Researcher: A glutamate sits on one of this target's strands, with both its backbone and its side chain within reach of a nanobody. The target is a TonB C-terminal domain-containing protein from Acidobacteriota.

Target sequence: MRVTYTPKPSYTDSARQNQVQGKVTLRVTFLASGGIGNISTVKGLPNGLTEQAIAAARAIRFTPAMVNGQPRSVTRQVEFNFAIY

Starting nanobody: QVQLVETGGGLVQAGGSLRLSCAASGRISSNYNMAWFRQAPGTEREFVALITVSGSTFYADSVKGRFVISRDNDKNMAYLQMNSLKSEDTAIYYCGAYKNTYVIIVGDEDSIQYWGQGTQVTVSS

Computed backbone of the complex, before any changes:
């Protein structure tokens, strides 16, 4: 599998105001069809940041994994880091 | 720019332990995620373990509970402690590094910017 585009998730106003930082870890299925499948949360953050990470994950673009010339679905963990600078 | 050198490979009996080291040139340890991949003859390179800049660790299911990845940023080193070794762990082990960003896709070989030359691990029965 080859990821070609990973959008940056947006901070929410409430998360910025409350200075929420940290990591959201998702489990994302990259479908053989080239679309994003199931997304589950392994570790989240409050104030809408988990939801922003999920939205970013749904917009990931990629070339599907290939096994013997056949596209295959793969599931990977994806970690988004939220930091205020 | 960045060179990675793996050491610690060798022949070991099944059930034994081995510790791999990855030495990096330059200042990469504070800004780079470090990973181990392996490749057995006739197979594709597969993910083994990842340690992020922040210290998060991830493992392939086949090694979880037996292998421990760690890093020493002061020494520009990454380590792979391999315990309870099995014959199916026989492979060339590669250290990889890539610059940290806001997103990490665990096990993504194409994210690796720098590769070591590999070290052979052979587990005899």
């Amino acid at each position: 599998m080859r990821v070609t585009y990973t959008p940056k998730p947006s901070y929410t106003d409430s998360a910025r105001q409350n200075q929420v930082q940290g990591k959201v870890t998702l489990r994302v299925t990259f479908l053989a069809s080239g679309g994003i499948g199931n997304i589950s949360t392994v570790k989240g953050l409050p104030n809408g940041l988990t939801e922003q990470a999920i939205a970013a994950a749904r917009a990931i673009r990629f070339t599907p994994a290939m096994v013997n010339g056949q596209p295959r679905s793969v599931t990977r963990q994806v970690e988004f880091n939220f930091a205020i600078y | 720019q960045v060179q990675l050198v793996e050491t610690g490979g060798g022949l070991v009996q099944a059930g034994g332990s081995l510790r791999l080291s990855c030495a990096a040139s330059g200042r990469i340890s504070s800004n780079y995620n470090m990973a181990w991949f392996r490749q057995a003859p006739g197979t594709e390179r597969e993910f083994v373990a990842l340690i992020t800049v922040s210290g998060s660790t991830f493992y392939a299911d086949s090694v979880k509970g037996r292998f421990v990845i760690s890093r020493d940023n002061d020494k520009n080193m990454a380590y792979l402690q391999m315990n309870s070794l099995k014959s199916e762990d026989t492979a060339i082990y590669y250290c990889g590094a890539y610059k940290n960003t806001y997103v990490i896709i665990v096990g993504d070989e194409d994210s690796i910017q720098y590769w070591g030359q590999g070290t052979q691990v052979t587990v005899s029965s």

With each chain numbered sequentially, that glutamate is E79. How does the nanobody meet it?

Modeller: The binder's CDR3 pairs with that strand: Y102, I104 and V106 make backbone hydrogen bonds to target N81, E79 and Q77. From CDR2, F58 rests against Q77 and E79. All the structures and binding outcomes here are computed, not measured.

Researcher: Binder S56, in CDR2, only grazes target K23 and E79. What does S56R do?

Modeller: Predicted binding is weaker. The arginine lies against both and forms a salt bridge with E79, but binder S54 loses its hydrogen bond to K23. Placing a positive charge beside that lysine may cost more than the bridge returns.

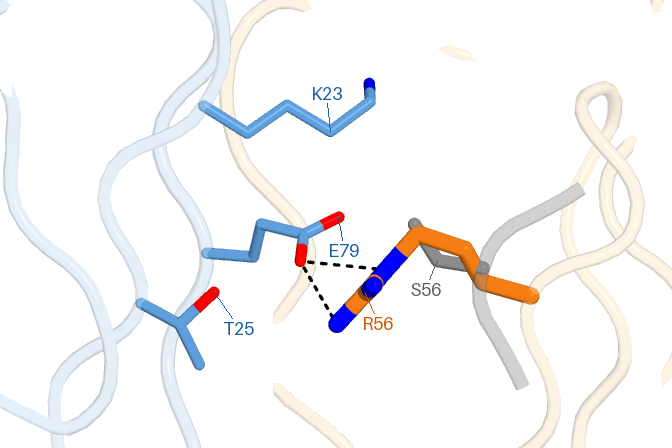
S56R near target K23, T25 and E79, with the old side chain gray, the new one orange and target residues blue. Each close-up shows one of several predicted models, with close polar atoms joined by dashes; only those that persist from model to model count as bonds in the text.

Researcher: In CDR3, I104 bonds to target E79 through its backbone. And with I104R?

Modeller: Predicted binding is much weaker, and no reliable complex emerges. Isoleucine's branched side chain favors an extended strand, so a long, charged replacement may unsettle the pairing.

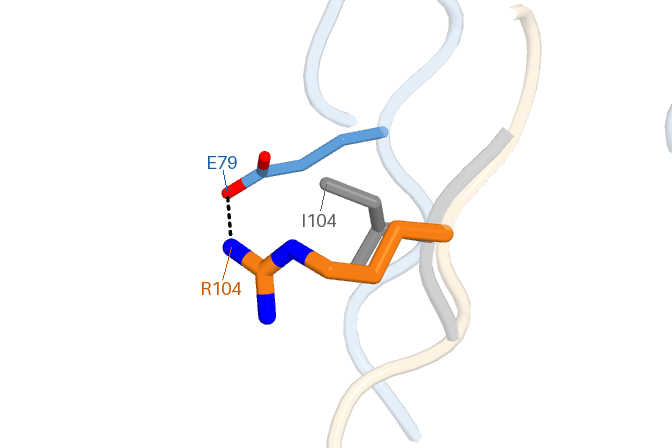
I104R beside target E79.

Researcher: T52, in the binder's CDR2, has only a glancing contact with E79. How does T52Y fare?

Modeller: It leaves predicted binding far weaker. The tyrosine hydrogen-bonds to E79 and binder V106 now touches E79 too, while the S54 bond to K23 disappears. The contacts don't explain so large a drop, though the ring may crowd the interface.

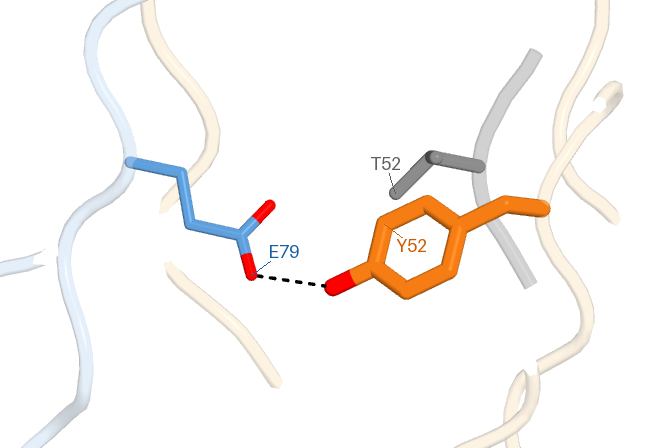
T52Y with target E79.

Researcher: Binder G107 just brushes target R76. What about G107W?

Modeller: Predicted binding becomes much weaker, with no dependable placement of the nanobody. Glycine takes little room and allows unusual backbone angles, and the loop may need either property as it leaves the paired strand.

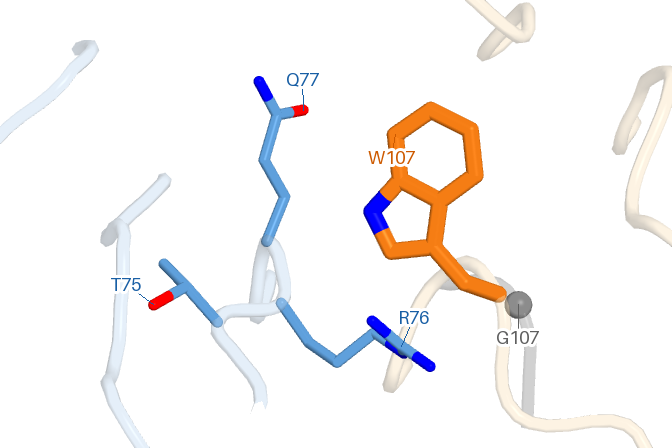
G107W near target T75, R76 and Q77.

Researcher: Binder D110 lies against target R2. What happens with D110R?

Modeller: The mutant has far weaker predicted binding. R110 still touches R2, and binder D108 gains contact with target V3. Repulsion between the two arginines, where opposite charges used to meet, is a plausible cause.

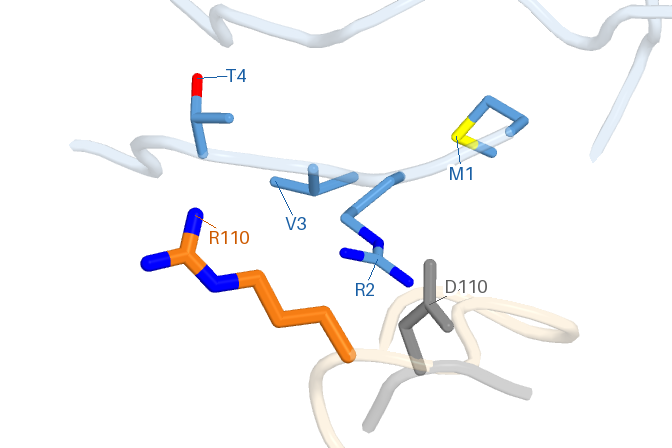
D110R alongside target M1, R2, V3 and T4.

Researcher: Its neighbor S111 has no consistent contact with the target. What comes of S111D?

Modeller: Predicted binding is stronger, so this becomes the working design. D111 has no consistent contact either, and D110 no longer lies against R2, so direct contacts don't account for the gain. The extra negative charge might suit a positively charged target, or reshape the loop.

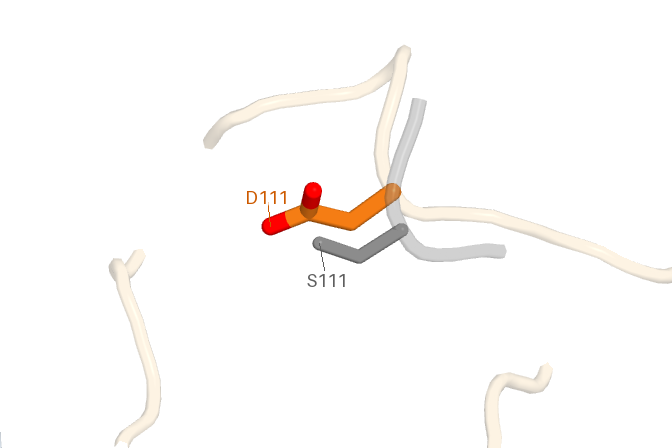
S111D, with no target residue close enough to be drawn.

Researcher: Binder Y102 covers target P7, K8 and P9 and hydrogen-bonds to the T6 backbone, besides pairing with N81. How about Y102K?

Modeller: Predicted binding is about the same, and the working design keeps tyrosine. The lysine gives up the ring's contacts and sits near the like charge of K8, but retains the backbone bond to N81. The ring apparently contributes less than its contacts suggest.

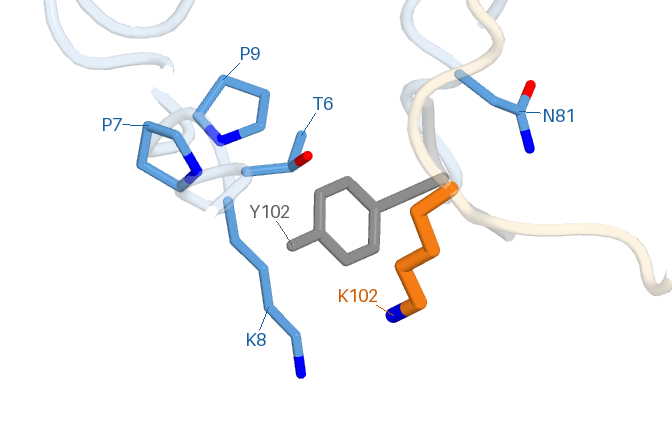
Y102K with target T6, P7, K8, P9 and N81.

Researcher: In the working design, D110 hydrogen-bonds to the backbone of target M1. What does D110E give?

Modeller: Little change in predicted binding, so aspartate stays. The glutamate rests against M1 without that bond. Keeping the negative charge may matter more than the exact geometry.

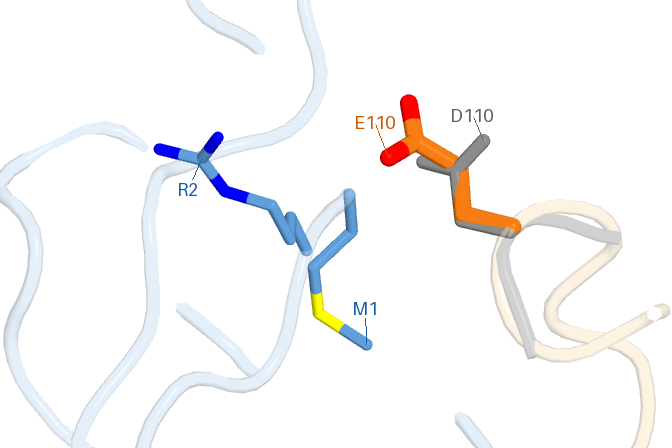
D110E beside target M1 and R2.

Researcher: Binder S54 hydrogen-bonds to target K23. And with S54G?

Modeller: Predicted binding holds roughly steady, and the mutation isn't kept. Glycine hardly reaches K23, so the bond seems to be worth little, as is common where water competes. Its loss alone is therefore unlikely to explain S56R or T52Y.

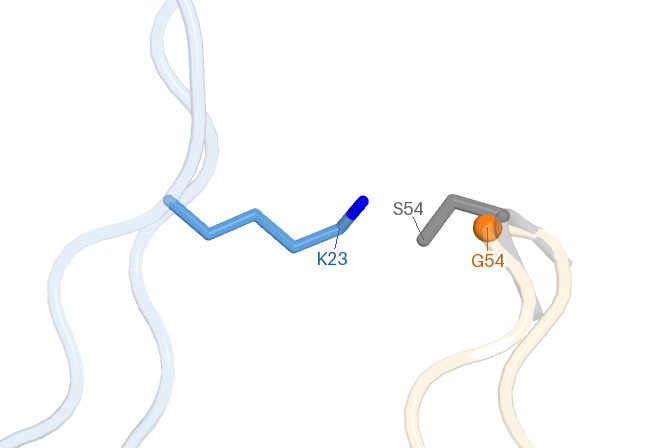
S54G near target K23.

Researcher: Binder D108 rests against target M1. How does D108N do?

Modeller: It makes predicted binding stronger and joins S111D in the working design. N108 keeps that contact and adds a hydrogen bond to the M1 backbone, while binder Y102 gains another to T6. An amide can donate a hydrogen bond, which a charged aspartate cannot, and that may suit the exposed backbone here.

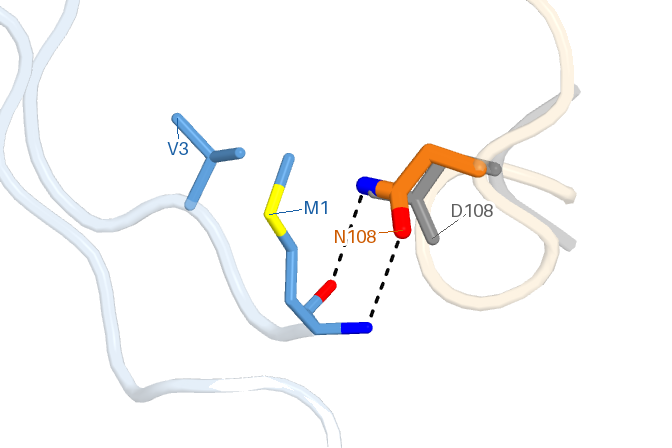
D108N with target M1 and V3.

Researcher: G107 still only skims target R76. What about G107Y?

Modeller: Predicted binding is far weaker, and the complex has no trustworthy arrangement. Tyrosine and tryptophan are both bulky, so these mutants can't tell us whether the problem is lack of space or loss of glycine's flexibility.

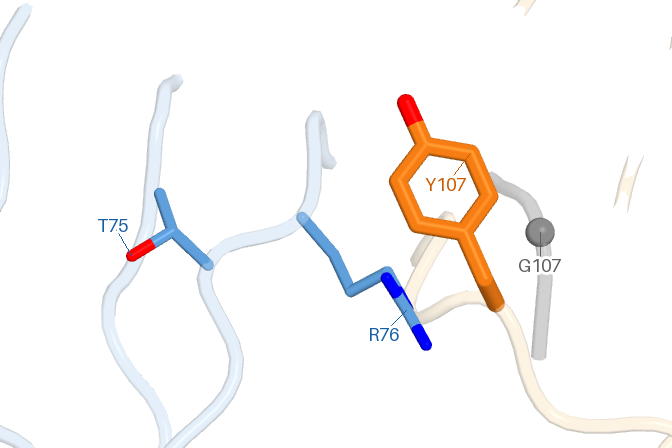
G107Y laid onto the working design's pose, near target T75 and R76.

Researcher: With N108 present, D110 both touches target M1 and bonds to its backbone. What does D110E do in this setting?

Modeller: There is no clear shift in predicted binding, and D110 remains. The glutamate lies against M1 and R2 and bonds to the backbone of R2 instead. The longer acid seems to trade one partner for an equivalent one.

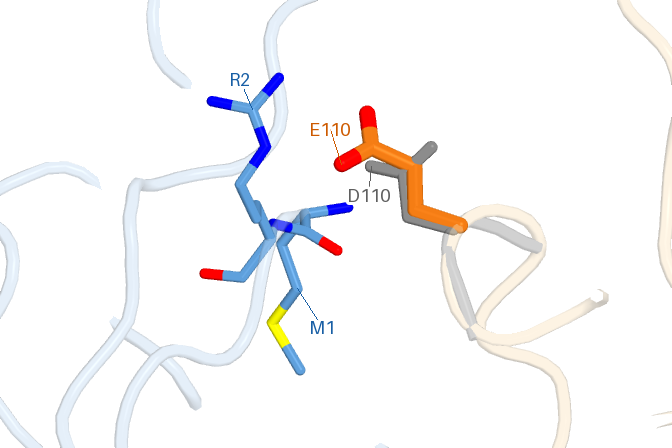
D110E next to target M1 and R2.

Researcher: S54 still bonds to target K23. And S54G in this working design?

Modeller: Predicted binding is essentially unchanged, so serine stays. Glycine again makes only slight contact with K23, supporting the idea that this bond is dispensable.

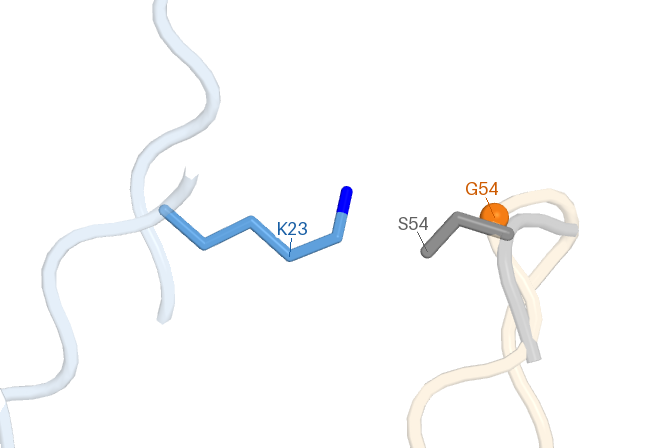
S54G beside target K23.

Researcher: What if D110, with its contact and hydrogen bond to target M1, is changed by D110I?

Modeller: Much weaker predicted binding follows, with no convincing bound structure. Isoleucine offers neither charge nor a side-chain hydrogen bond. Taken with the arginine and glutamate mutants, this suggests the position needs an acid near the target's N-terminus and R2.

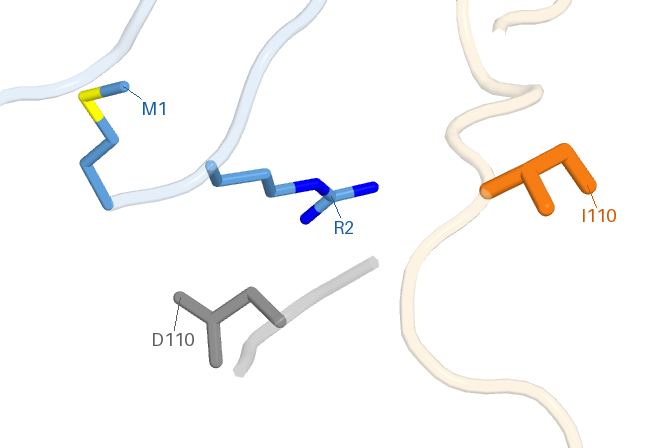
D110I laid onto the working design's pose, beside target M1 and R2.

Researcher: Binder I105 nestles among target V3, F30, R76 and V78. How does I105P fare?

Modeller: Predicted binding turns far weaker, and the nanobody finds no reliable position. Proline would probably fill that largely hydrophobic patch less well and also kink the paired strand. This mutant can't separate the two effects.

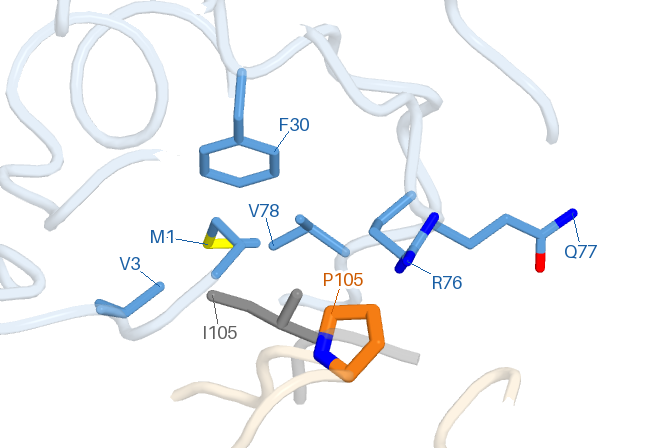
I105P among target M1, V3, F30, R76, Q77 and V78.

Researcher: I104 still pairs with the backbone of target E79. What about I104T?

Modeller: Predicted binding is comparable, and isoleucine is retained. Threonine preserves the backbone bond. It is polar but, like isoleucine and unlike arginine, branches at the beta carbon, so a compact, strand-favoring shape may count for more than hydrophobicity.

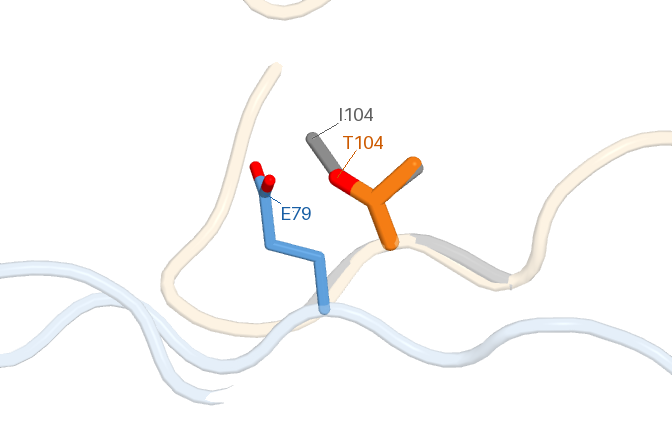
I104T beside target E79.

Researcher: Y102 now bonds to target T6 as well as its backbone, covers P7, K8 and P9, and pairs with N81. What does Y102P do?

Modeller: Predicted binding stays about level, and the mutation isn't carried forward. Proline only grazes E79, F80 and N81, and even the backbone bond is gone. The contacts don't explain that tolerance, though this end of the pairing may matter less than its middle.

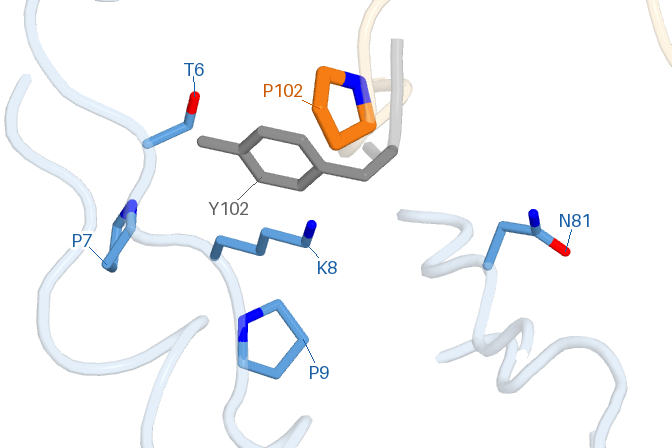
Y102P with target T6, P7, K8, P9 and N81.

Researcher: Which design comes out best overall?

Modeller: The one carrying D108N/S111D. Its predicted binding is much stronger than the starting nanobody's, and its interface is modelled with confidence.

Final sequence: QVQLVETGGGLVQAGGSLRLSCAASGRISSNYNMAWFRQAPGTEREFVALITVSGSTFYADSVKGRFVISRDNDKNMAYLQMNSLKSEDTAIYYCGAYKNTYVIIVGNEDDIQYWGQGTQVTVSS

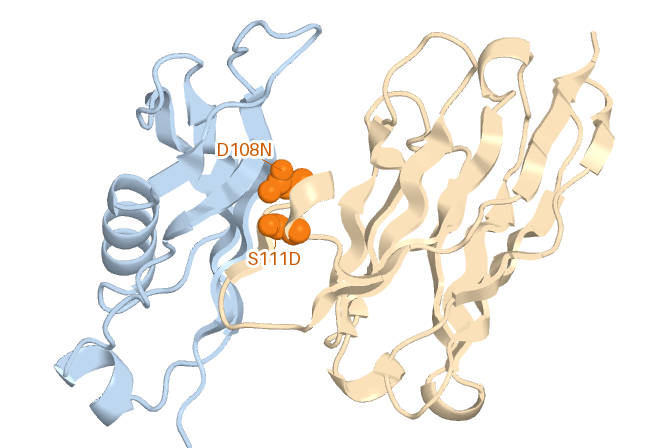
The whole final complex, with the target pale blue, the binder pale orange and the side chains that differ from the start as orange spheres.

Researcher: So what does this target want from a binder?

Modeller: The predictions favor a CDR3 that pairs its backbone with target Q77 and E79 through positions 106 and 104, with isoleucine or threonine at 104. Binder I105 supplies hydrophobic packing against V3, F30 and V78. V103 against target T6 and F80, and F58 against Q77 and E79, also line the interface, though neither is varied here.

Beyond the strand, they favor glycine at binder 107, asparagine at 108 to bond with target M1, either acid at 110, and aspartate at 111. Positions 54 and 102 look tolerant despite their contacts. They disfavor arginine at 56, 104 or 110, large rings at 52 or 107, proline at 105 and isoleucine at 110. Even a new salt bridge or hydrogen bond to E79 can come with weaker predicted binding.